The target is ADP-ribosylation/crystallin J1.

Target sequence: MNNTTILFRPIGQKELDLIVASSYTAFPPRLAYQPIFYPVLNEAYAVQIARDWNTKDQASSYVDYVTKFRVKKDFLDQYTVQTVGSSQHQEYWIPTEELAEFNANIIGKIEIIAEFRADEEKC

Starting minibinder sequence: QSEAELRAEVYEILRPEIVRLIREGKGARALQLFVLRILRKYPVPAHIVFKMVEEILKQQGEPTDEPLQ

This is the structural model for those sequences.
């Protein structure tokens, strides 16, 4: 019996392109200045993040999609769930140097479950 | 303290220290350690903090998506 935990991550187009290049098996390496990879446990929270970031923000409208994926529970159990504010704001903090091992413990494919457009005033 | 006020406070802490680290030629590891300290101390979601860091780095002419030549 393989126990898995479902996680979610809001992503932009650049990250999606790299995930596609991996045949939907891996999240890309983090930038040198980012110490953690931080998937979230709650789908509604991931969707809210993506929608909020697709408002008229001049510098950072790079969150267009929500991904869903499964990770081996006993691998994930080494990490502590971080709760920031409300109970629905739960995430893992995965050190960037451990991302390759994290990817190896993803079960199945990374799924795209939602797509958002940047907010537009058309009329 | 409201969420908006907390985020503004965190930004005002982040910006001058990141500018100082860049001016002093500190490496990416020094920035990572500082950002981790902020994440542990203030109840602001990680994605919000990283968005602030990215904006500050861009303002300073630093690469934000990969090292460039």
């Amino acid at each position: 019996m393989n126990n898995t935990t479902i996680l979610f991550r809001p992503i932009g187009q650049k990250e999606l392109d790299l995930i596609v290049a991996s045949s939907y098996t891996a999240f890309p390496p983090r930038l040198a200045y980012q110490p953690i990879f931080y998937p979230v446990l709650n789908e509604a929270y991931a969707v809210q993040i993506a929608r909020d970031w697709n408002t008229k923000d001049q510098a950072s409208s790079y969150v267009d999609y929500v991904t869903k994926f499964r990770v081996k529970k006993d691998f994930l159990d080494q990490y502590t769930v971080q709760t920031v504010g409300s109970s629905q704001h739960q995430e893992y903090w995965i050190p960037t140097e451990e991302l390759a091992e994290f990817n190896a413990n993803i079960i199945g494919k990374i799924e795209i479950i939602a797509e958002f457009r940047a907010d537009e005033e058309k009329c | 303290q409201s969420e908006a006020e907390l985020r503004a406070e965190v930004y005002e802490i982040l910006r001058p220290e990141i500018v100082r680290l860049i001016r002093e030629g500190k490496g990416a590891r020094a920035l990572q350690l500082f950002v981790l300290r902020i994440l542990r101390k203030y109840p602001v979601p990680a994605h919000i903090v990283f968005k602030m860091v990215e904006e500050i780095l861009k303002q300073q002419g630093e690469p934000t998506d990969e090292p460039l030549q």

Every structure and every effect on binding described here is a computer prediction, and none has been measured.

## Round 1

The changes are L31F+L36Y+L39Y+P45I. In the starting binder, Leu31 rests on target Tyr33, Leu36 on target Pro35, Leu39 on target Ile36 and Trp93, and Pro45 on target Val84. The variant ranks far lower than the start, which remains the running best. It has no reliable placement, perhaps because aromatic rings are too bulky for this face of helix 2.

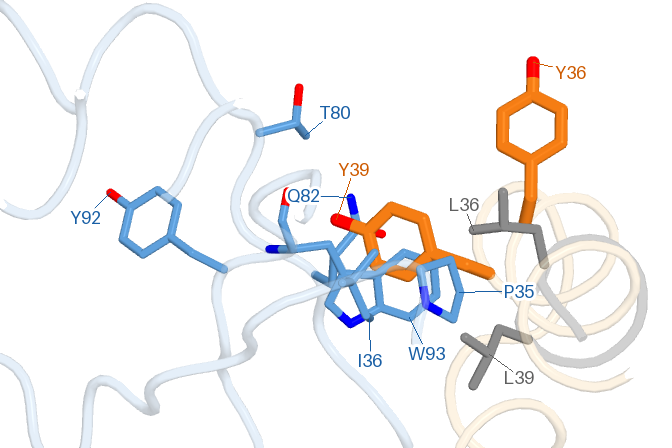
L39Y and L36Y, overlaid on the earlier pose near target Pro35, Ile36 and Trp93, with old side chains gray, new ones orange and target residues blue. In every panel, a dashed line is a polar contact in that particular model; the text counts only contacts that most of the models share.

## Round 2

In A46E+H47F+K58W+D65W, binder Ala46 starts against target Tyr38, and His47 against target Tyr38, Ile49 and Trp53. Binder Lys58 grazes target Ala59, while Asp65 pairs with target Lys14. This design is predicted to bind worse, and its position is uncertain. The patch around target Tyr38 may not accommodate the larger side chains.

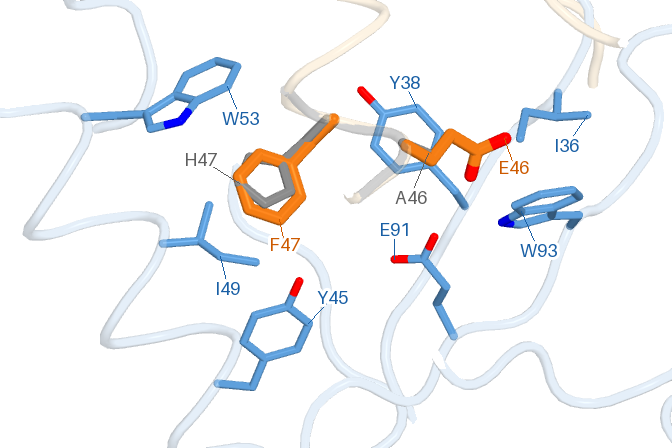
H47F and A46E, overlaid on the earlier pose beside target Tyr38, Ile49 and Trp53.

## Round 3

R20K+R40Y+H47Q+T64P replaces binder His47, which meets target Tyr38, Ile49 and Trp53, along with three peripheral residues. Binder Arg20 has no lasting contact, Arg40 brushes target Trp93, and Thr64 brushes target Leu31 and Tyr33. The variant comes out far behind, without a dependable binding mode. Losing the histidine ring is a plausible cause, though it is not tested alone.

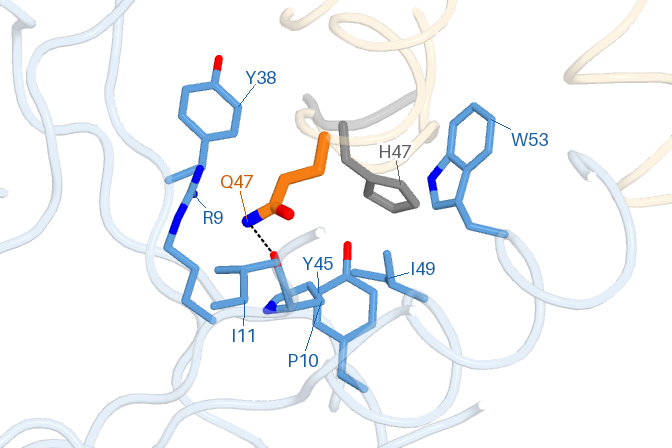
H47Q with target Tyr38, Tyr45, Ile49 and Trp53.

## Round 4

Next is R40E+F50N+K51R+V53N. Binder Phe50 covers target Gln34, Pro35, Ile36 and Tyr38, Val53 touches target Tyr33, and Arg40 just reaches target Trp93. Binder Lys51 lies on target Trp53, with a salt bridge to target Asp57 and a hydrogen bond to target Ser60. The result ranks far lower. No clear complex emerges, possibly because the polar asparagines remove hydrophobic surface from helix 3.

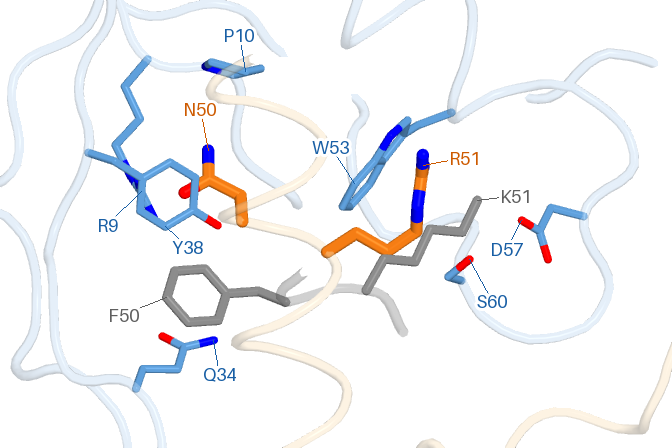
K51R and F50N, overlaid on the earlier pose near target Tyr38, Trp53 and Asp57.

## Round 5

Q32V+H47E+F50Y+E55Q alters binder Gln32, which hydrogen-bonds to the backbone of target Ala32 and lies against target Tyr33 and Pro35. Binder His47 and Phe50 share target Tyr38, and Glu55 sits near the like-charged target Asp57. Predicted binding is much worse, and the pose is unresolved. Any relief of repulsion at position 55 seems outweighed, perhaps by the new charge facing a largely nonpolar patch.

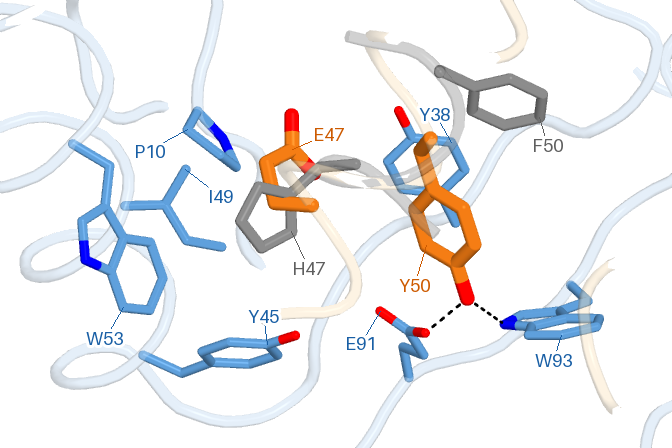
F50Y and H47E with target Tyr38, Ile49 and Trp53.

## Round 6

This round makes A28G+L31K+R40P+L57T. Binder Ala28 touches target Ala32, Leu31 and Leu57 both contact target Tyr33, and Arg40 skims target Trp93. The design falls far behind and cannot be placed reliably. Glycine and proline may destabilize helix 2, while losing both leucines probably leaves target Tyr33 poorly covered.

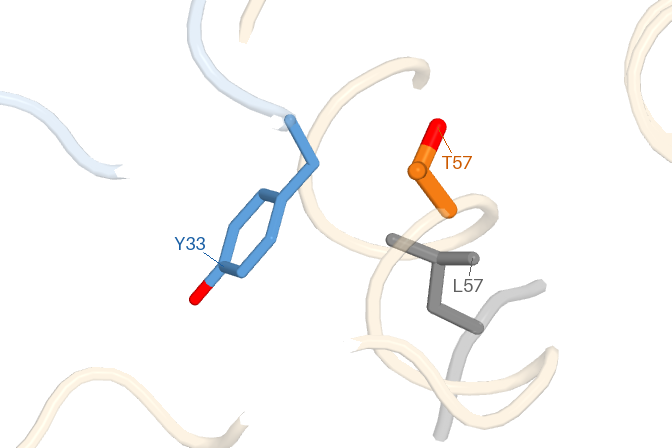
L57T beside target Tyr33.

## Round 7

With Q32N+L36M+P45W+H47L, the contacts involved are binder Gln32's bond to target Ala32, Leu36 on target Pro35, Pro45 on target Val84, and His47 on target Tyr38, Ile49 and Trp53. It ranks far below the running best. The modelled interface is too uncertain to read, but asparagine may be too short for the backbone bond, and leucine cannot mimic histidine's polar ring.

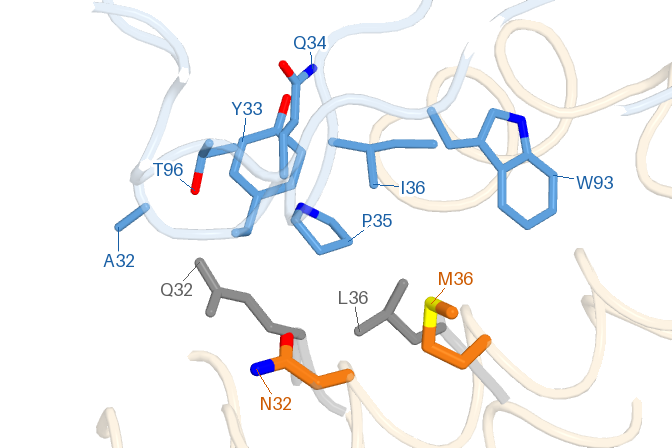
Q32N and L36M, overlaid on the earlier pose along target Ala32, Tyr33 and Pro35.

## Round 8

The set is L31Y+K51T+E54Y+D65N. Binder Leu31 leans on target Tyr33, which Glu54 only grazes. Binder Lys51 and Asp65 form salt bridges with target Asp57 and Lys14, respectively. The variant is predicted to bind much worse, with no settled orientation. Removing the charge pairs or crowding target Tyr33 could each contribute.

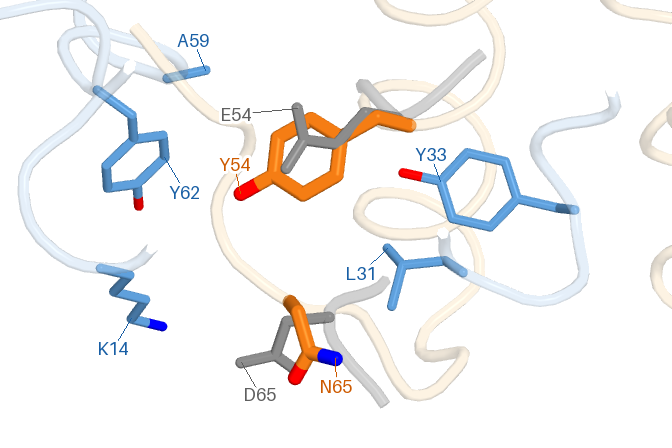
D65N and E54Y, overlaid on the earlier pose near target Lys14 and Tyr33.

## Round 9

A28Y+Q32R+H47E changes binder Ala28 and Gln32, both against target Ala32, and binder His47, against target Tyr38, Ile49 and Trp53. It comes out behind in the prediction. Its placement is doubtful, so the cause is open, although a glutamate at position 47 again looks poorly matched to those neighbours.

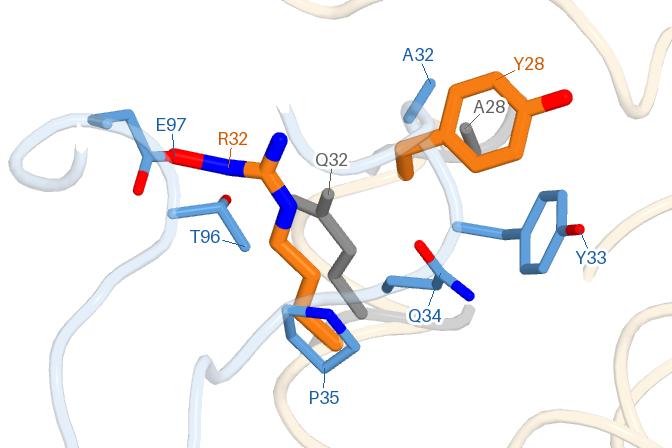
Q32R and A28Y with target Ala32, Tyr33, Pro35 and Glu97.

## Round 10

In L39F+K51I+L57F+D65A, the outgoing binder Leu39 contacts target Ile36 and Trp93, and Leu57 contacts target Tyr33. Binder Lys51 and Asp65 pair with target Asp57 and Lys14. The design ranks far lower and finds no convincing fit. As in round 8, added rings accompany lost charges, and either could be responsible.

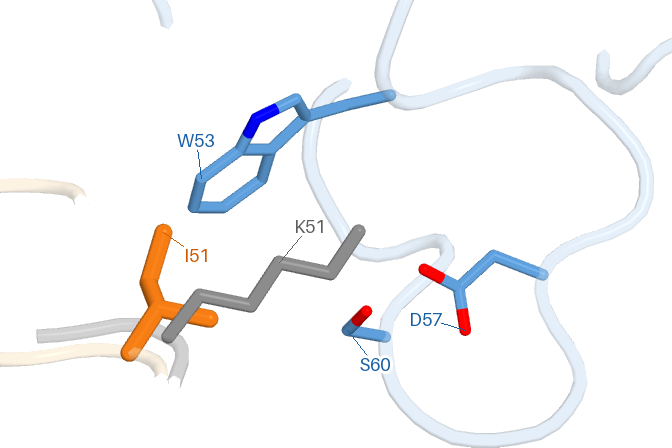
K51I, overlaid on the earlier pose beside target Trp53, Asp57 and Ser60.

## Round 11

The changes are A28N+Q32R+A46S+F50L. Binder Ala28 touches target Ala32, whose backbone bonds to binder Gln32. Binder Ala46 meets target Tyr38, and Phe50 spans target Gln34, Pro35, Ile36 and Tyr38. This variant ranks far higher and becomes the running best.

The binder shifts. Its Asn28 lies on target Tyr33 and hydrogen-bonds to target Thr96 and the Gln34 backbone. Binder Arg32 runs along target Pro35, Ile36 and Pro95 and forms a salt bridge with target Glu97. Binder Ser46 hydrogen-bonds to target Glu91, Leu50 covers target Pro35, Ile36 and Tyr38, and Glu55 is no longer close to target Asp57. The smaller leucine may let the binder settle where these polar bonds can form. No single change can take the credit, and Q32R was also part of the losing set in round 9.

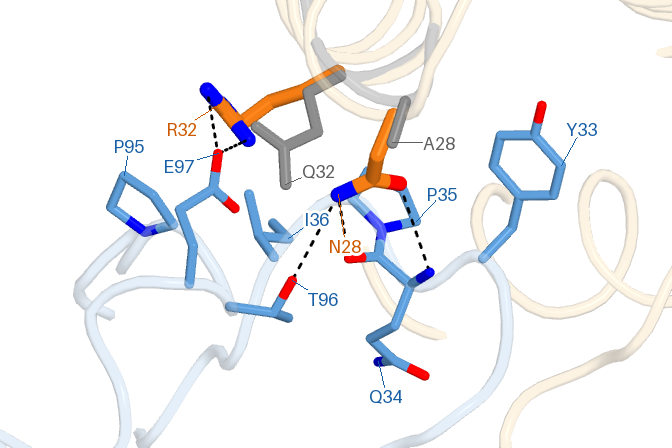
Q32R and A28N near target Tyr33, Gln34, Thr96 and Glu97, with the old binder overlaid on the new pose.

## Round 12

L39S+H47S+L68F is made on the new running best. There, binder Leu39 touches target Trp93 and Leu68 touches target Pro29, while His47 contacts target Tyr38, Ile49 and Trp53 and hydrogen-bonds to target Asp52. The prediction puts the variant far behind, with no trustworthy pose. The serines are probably too small to maintain packing against the target's aromatic rings.

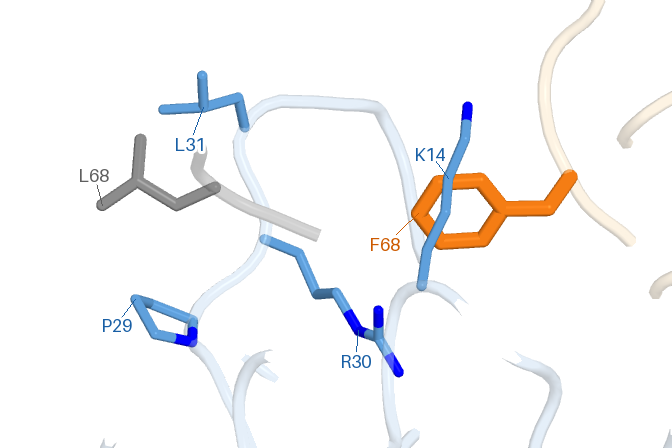
L68F, overlaid on the earlier pose near target Pro29, Arg30 and Leu31.

## Round 13

L50R+K51L+L57F+Q69N affects binder Leu50 on target Pro35, Ile36 and Tyr38, Lys51 paired with target Asp57, and Leu57 on target Tyr33. Binder Gln69 has no persistent partner. The design is predicted to bind much worse, and no firm arrangement appears. Placing a charged arginine against a hydrophobic patch is a likely cost.

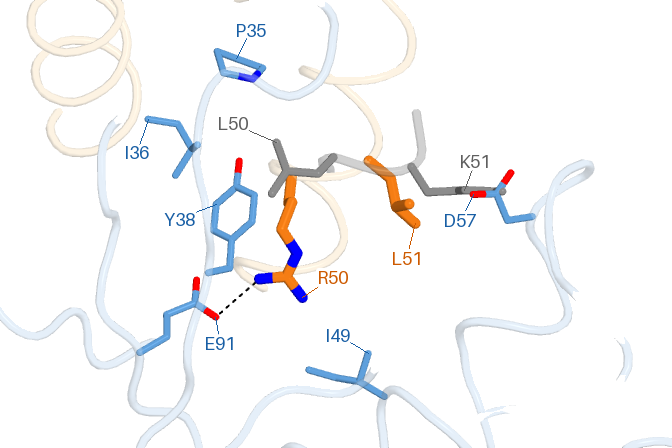
L50R and K51L with target Pro35, Ile36, Tyr38 and Asp57.

## Round 14

Next comes V19I+L39V+L68F. Binder Val19 makes no regular contact, Leu39 rests on target Trp93, and Leu68 on target Pro29. The variant comes out ahead, and all three changes are carried forward.

The pose moves again. Binder Phe68 lies against target Thr96 and Glu97, and its backbone hydrogen-bonds to that of target Arg30. Binder Val39 keeps target Trp93, while Ile19 still has no stable partner. Binder Arg32 gains a bond to the target Ala32 backbone, and Asn28 loses its hydrogen bonds. A better-anchored tail may explain the gain, though L68F did not rescue round 12.

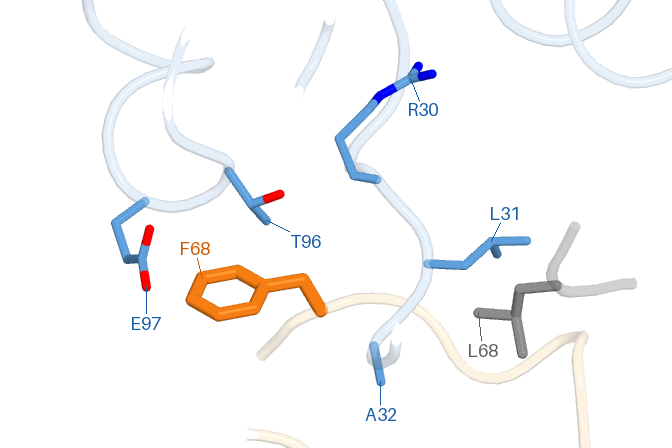
L68F beside target Arg30, Thr96 and Glu97, with the old binder overlaid on the new pose.

## Round 15

In L57M+E66S+F68H, binder Leu57 starts on target Tyr33. Binder Glu66 and Phe68 make backbone bonds to target Ala32 and Arg30, and Phe68 also contacts target Thr96 and Glu97. The result ranks far lower.

Binder Met57 reaches target Tyr33 and Pro35, but neither Ser66 nor His68 holds the target, and the binder shifts. Backbone bonds need no particular side chain, so their loss suggests that the old side chains help position the tail.

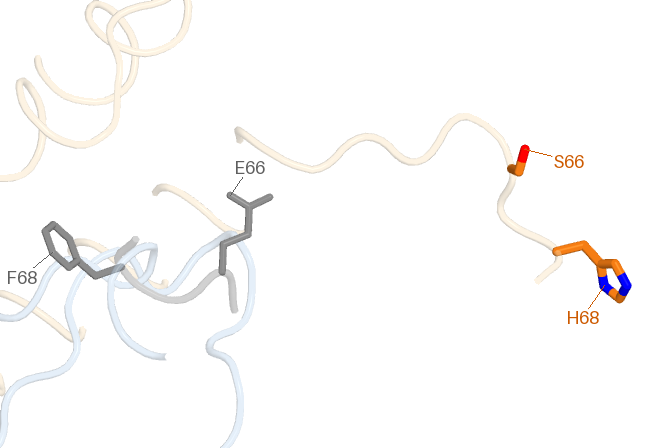
F68H and E66S, with the old binder overlaid on the new pose and no target residue near enough to draw.

## Round 16

This round makes V35I+S46T+K58I+T64V. Binder Val35 sits on target Pro35, and Ser46 touches target Tyr38 while hydrogen-bonding to target Glu91 and Trp93. Binder Lys58 has no lasting contact, and Thr64 grazes target Leu31 and Tyr33. The design is predicted to bind better and becomes the running best.

Binder Ile35 stays on target Pro35, Thr46 keeps target Tyr38 and Glu91, and Ile58 remains unengaged. Binder Val64 and Asn28 now contact target Tyr33 as binder Leu31 and Glu54 leave it. Modest additions of nonpolar surface may improve the fit, though their effects are not separated.

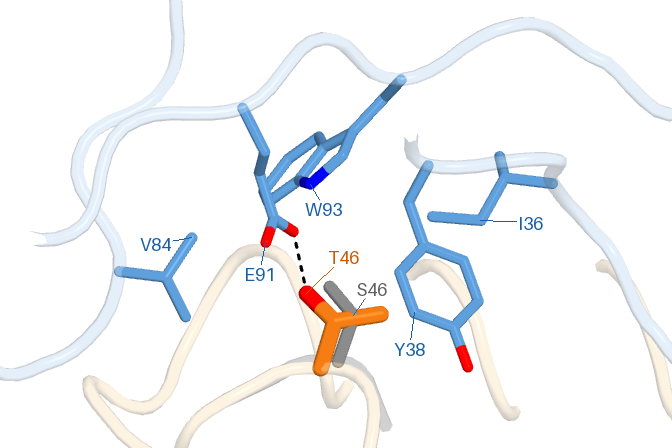
S46T with target Tyr38, Glu91 and Trp93.

## Round 17

N28V+I35V+V39L+F68L replaces binder Asn28 on target Ala32 and Tyr33, Ile35 on target Pro35, Val39 on target Trp93, and Phe68 on target Thr96 and Glu97. It comes out far behind.

Binder Val28 and Val64 lose target Tyr33, although binder Leu31 regains it. Binder Leu68 keeps target Thr96 and the backbone bond to target Arg30 but misses Glu97. Binder Val35 retains target Pro35, and Leu39 adds target Ile36. Looser tail packing may matter, but these small differences do not fully explain so large a drop.

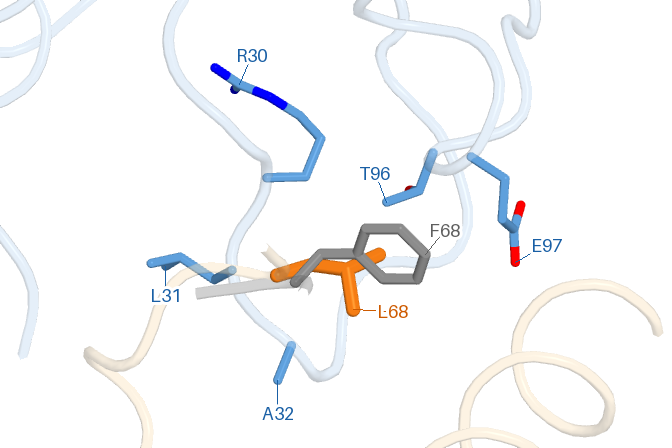
F68L with target Arg30, Thr96 and Glu97.

## Round 18

The changes are P45D+K51H+E66K. Binder Pro45 lightly touches target Tyr45 and Val84, Lys51 just reaches target Asp57, and Glu66 shares a backbone bond with target Ala32. The variant ranks far lower and has no well-defined position. Contacts offer little explanation, though losing proline may loosen the turn before helix 3, and the charge reversal may unsettle the tail.

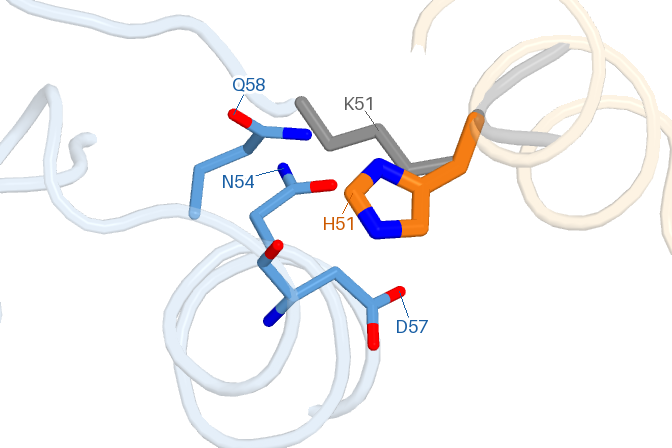
K51H, overlaid on the earlier pose near target Asn54, Asp57 and Gln58.

## The best design

The overall best is the design from round 16, which carries V19I+A28N+Q32R+V35I+L39V+A46T+F50L+K58I+T64V+L68F. It ranks far higher than the start, and its interface is predicted with confidence.

Final sequence: QSEAELRAEVYEILRPEIIRLIREGKGNRALRLFILRIVRKYPVPTHIVLKMVEEILIQQGEPVDEPFQ

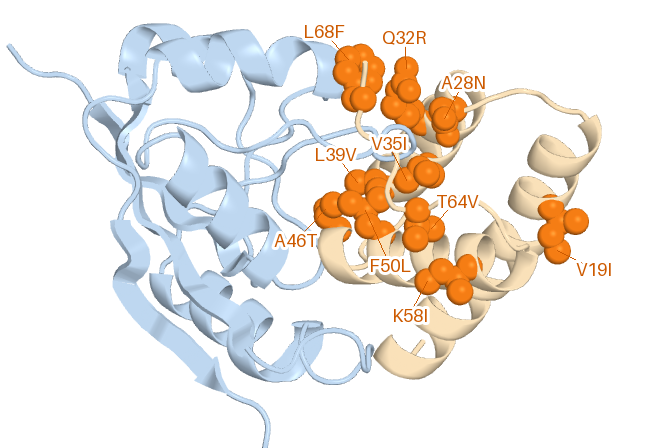
The whole final complex, with the target pale blue, the binder pale orange and side chains that differ from the start as orange spheres.

## What this target wants

The predictions favor a binder that covers the target loop from Ala32 to Tyr38 with two helices and a tail. All changes came in groups, so preferences at individual positions are inferences.

On binder helix 2, they favor Asn28 against target Ala32 and Tyr33, and a long hydrogen-bond donor, Arg32, reaching the target backbone. Aliphatic residues suit the rest of that face, with binder Ile35 and Leu36 on target Pro35 and Val39 on target Trp93.

On helix 3, they favor a small hydroxyl side chain at position 46 for target Glu91, and histidine at 47 against target Tyr38, Ile49 and Trp53. Medium-sized hydrophobic residues complete the surface, with binder Leu50 on target Tyr38, and Val53 and Leu57 on target Tyr33.

In the binder's tail, they favor Val64 on target Tyr33, backbone bonds from Glu66 and Phe68 to target Ala32 and Arg30, and the phenylalanine against target Thr96 and Glu97.

The predictions argue against replacing binder leucines 31, 36, 39 or 57 with aromatic rings, putting polar or charged residues at 50, or shrinking Phe68. Every variant that replaced binder Pro45, His47, Lys51 or Leu57 also ranked lower, so the predictions favor leaving these in place.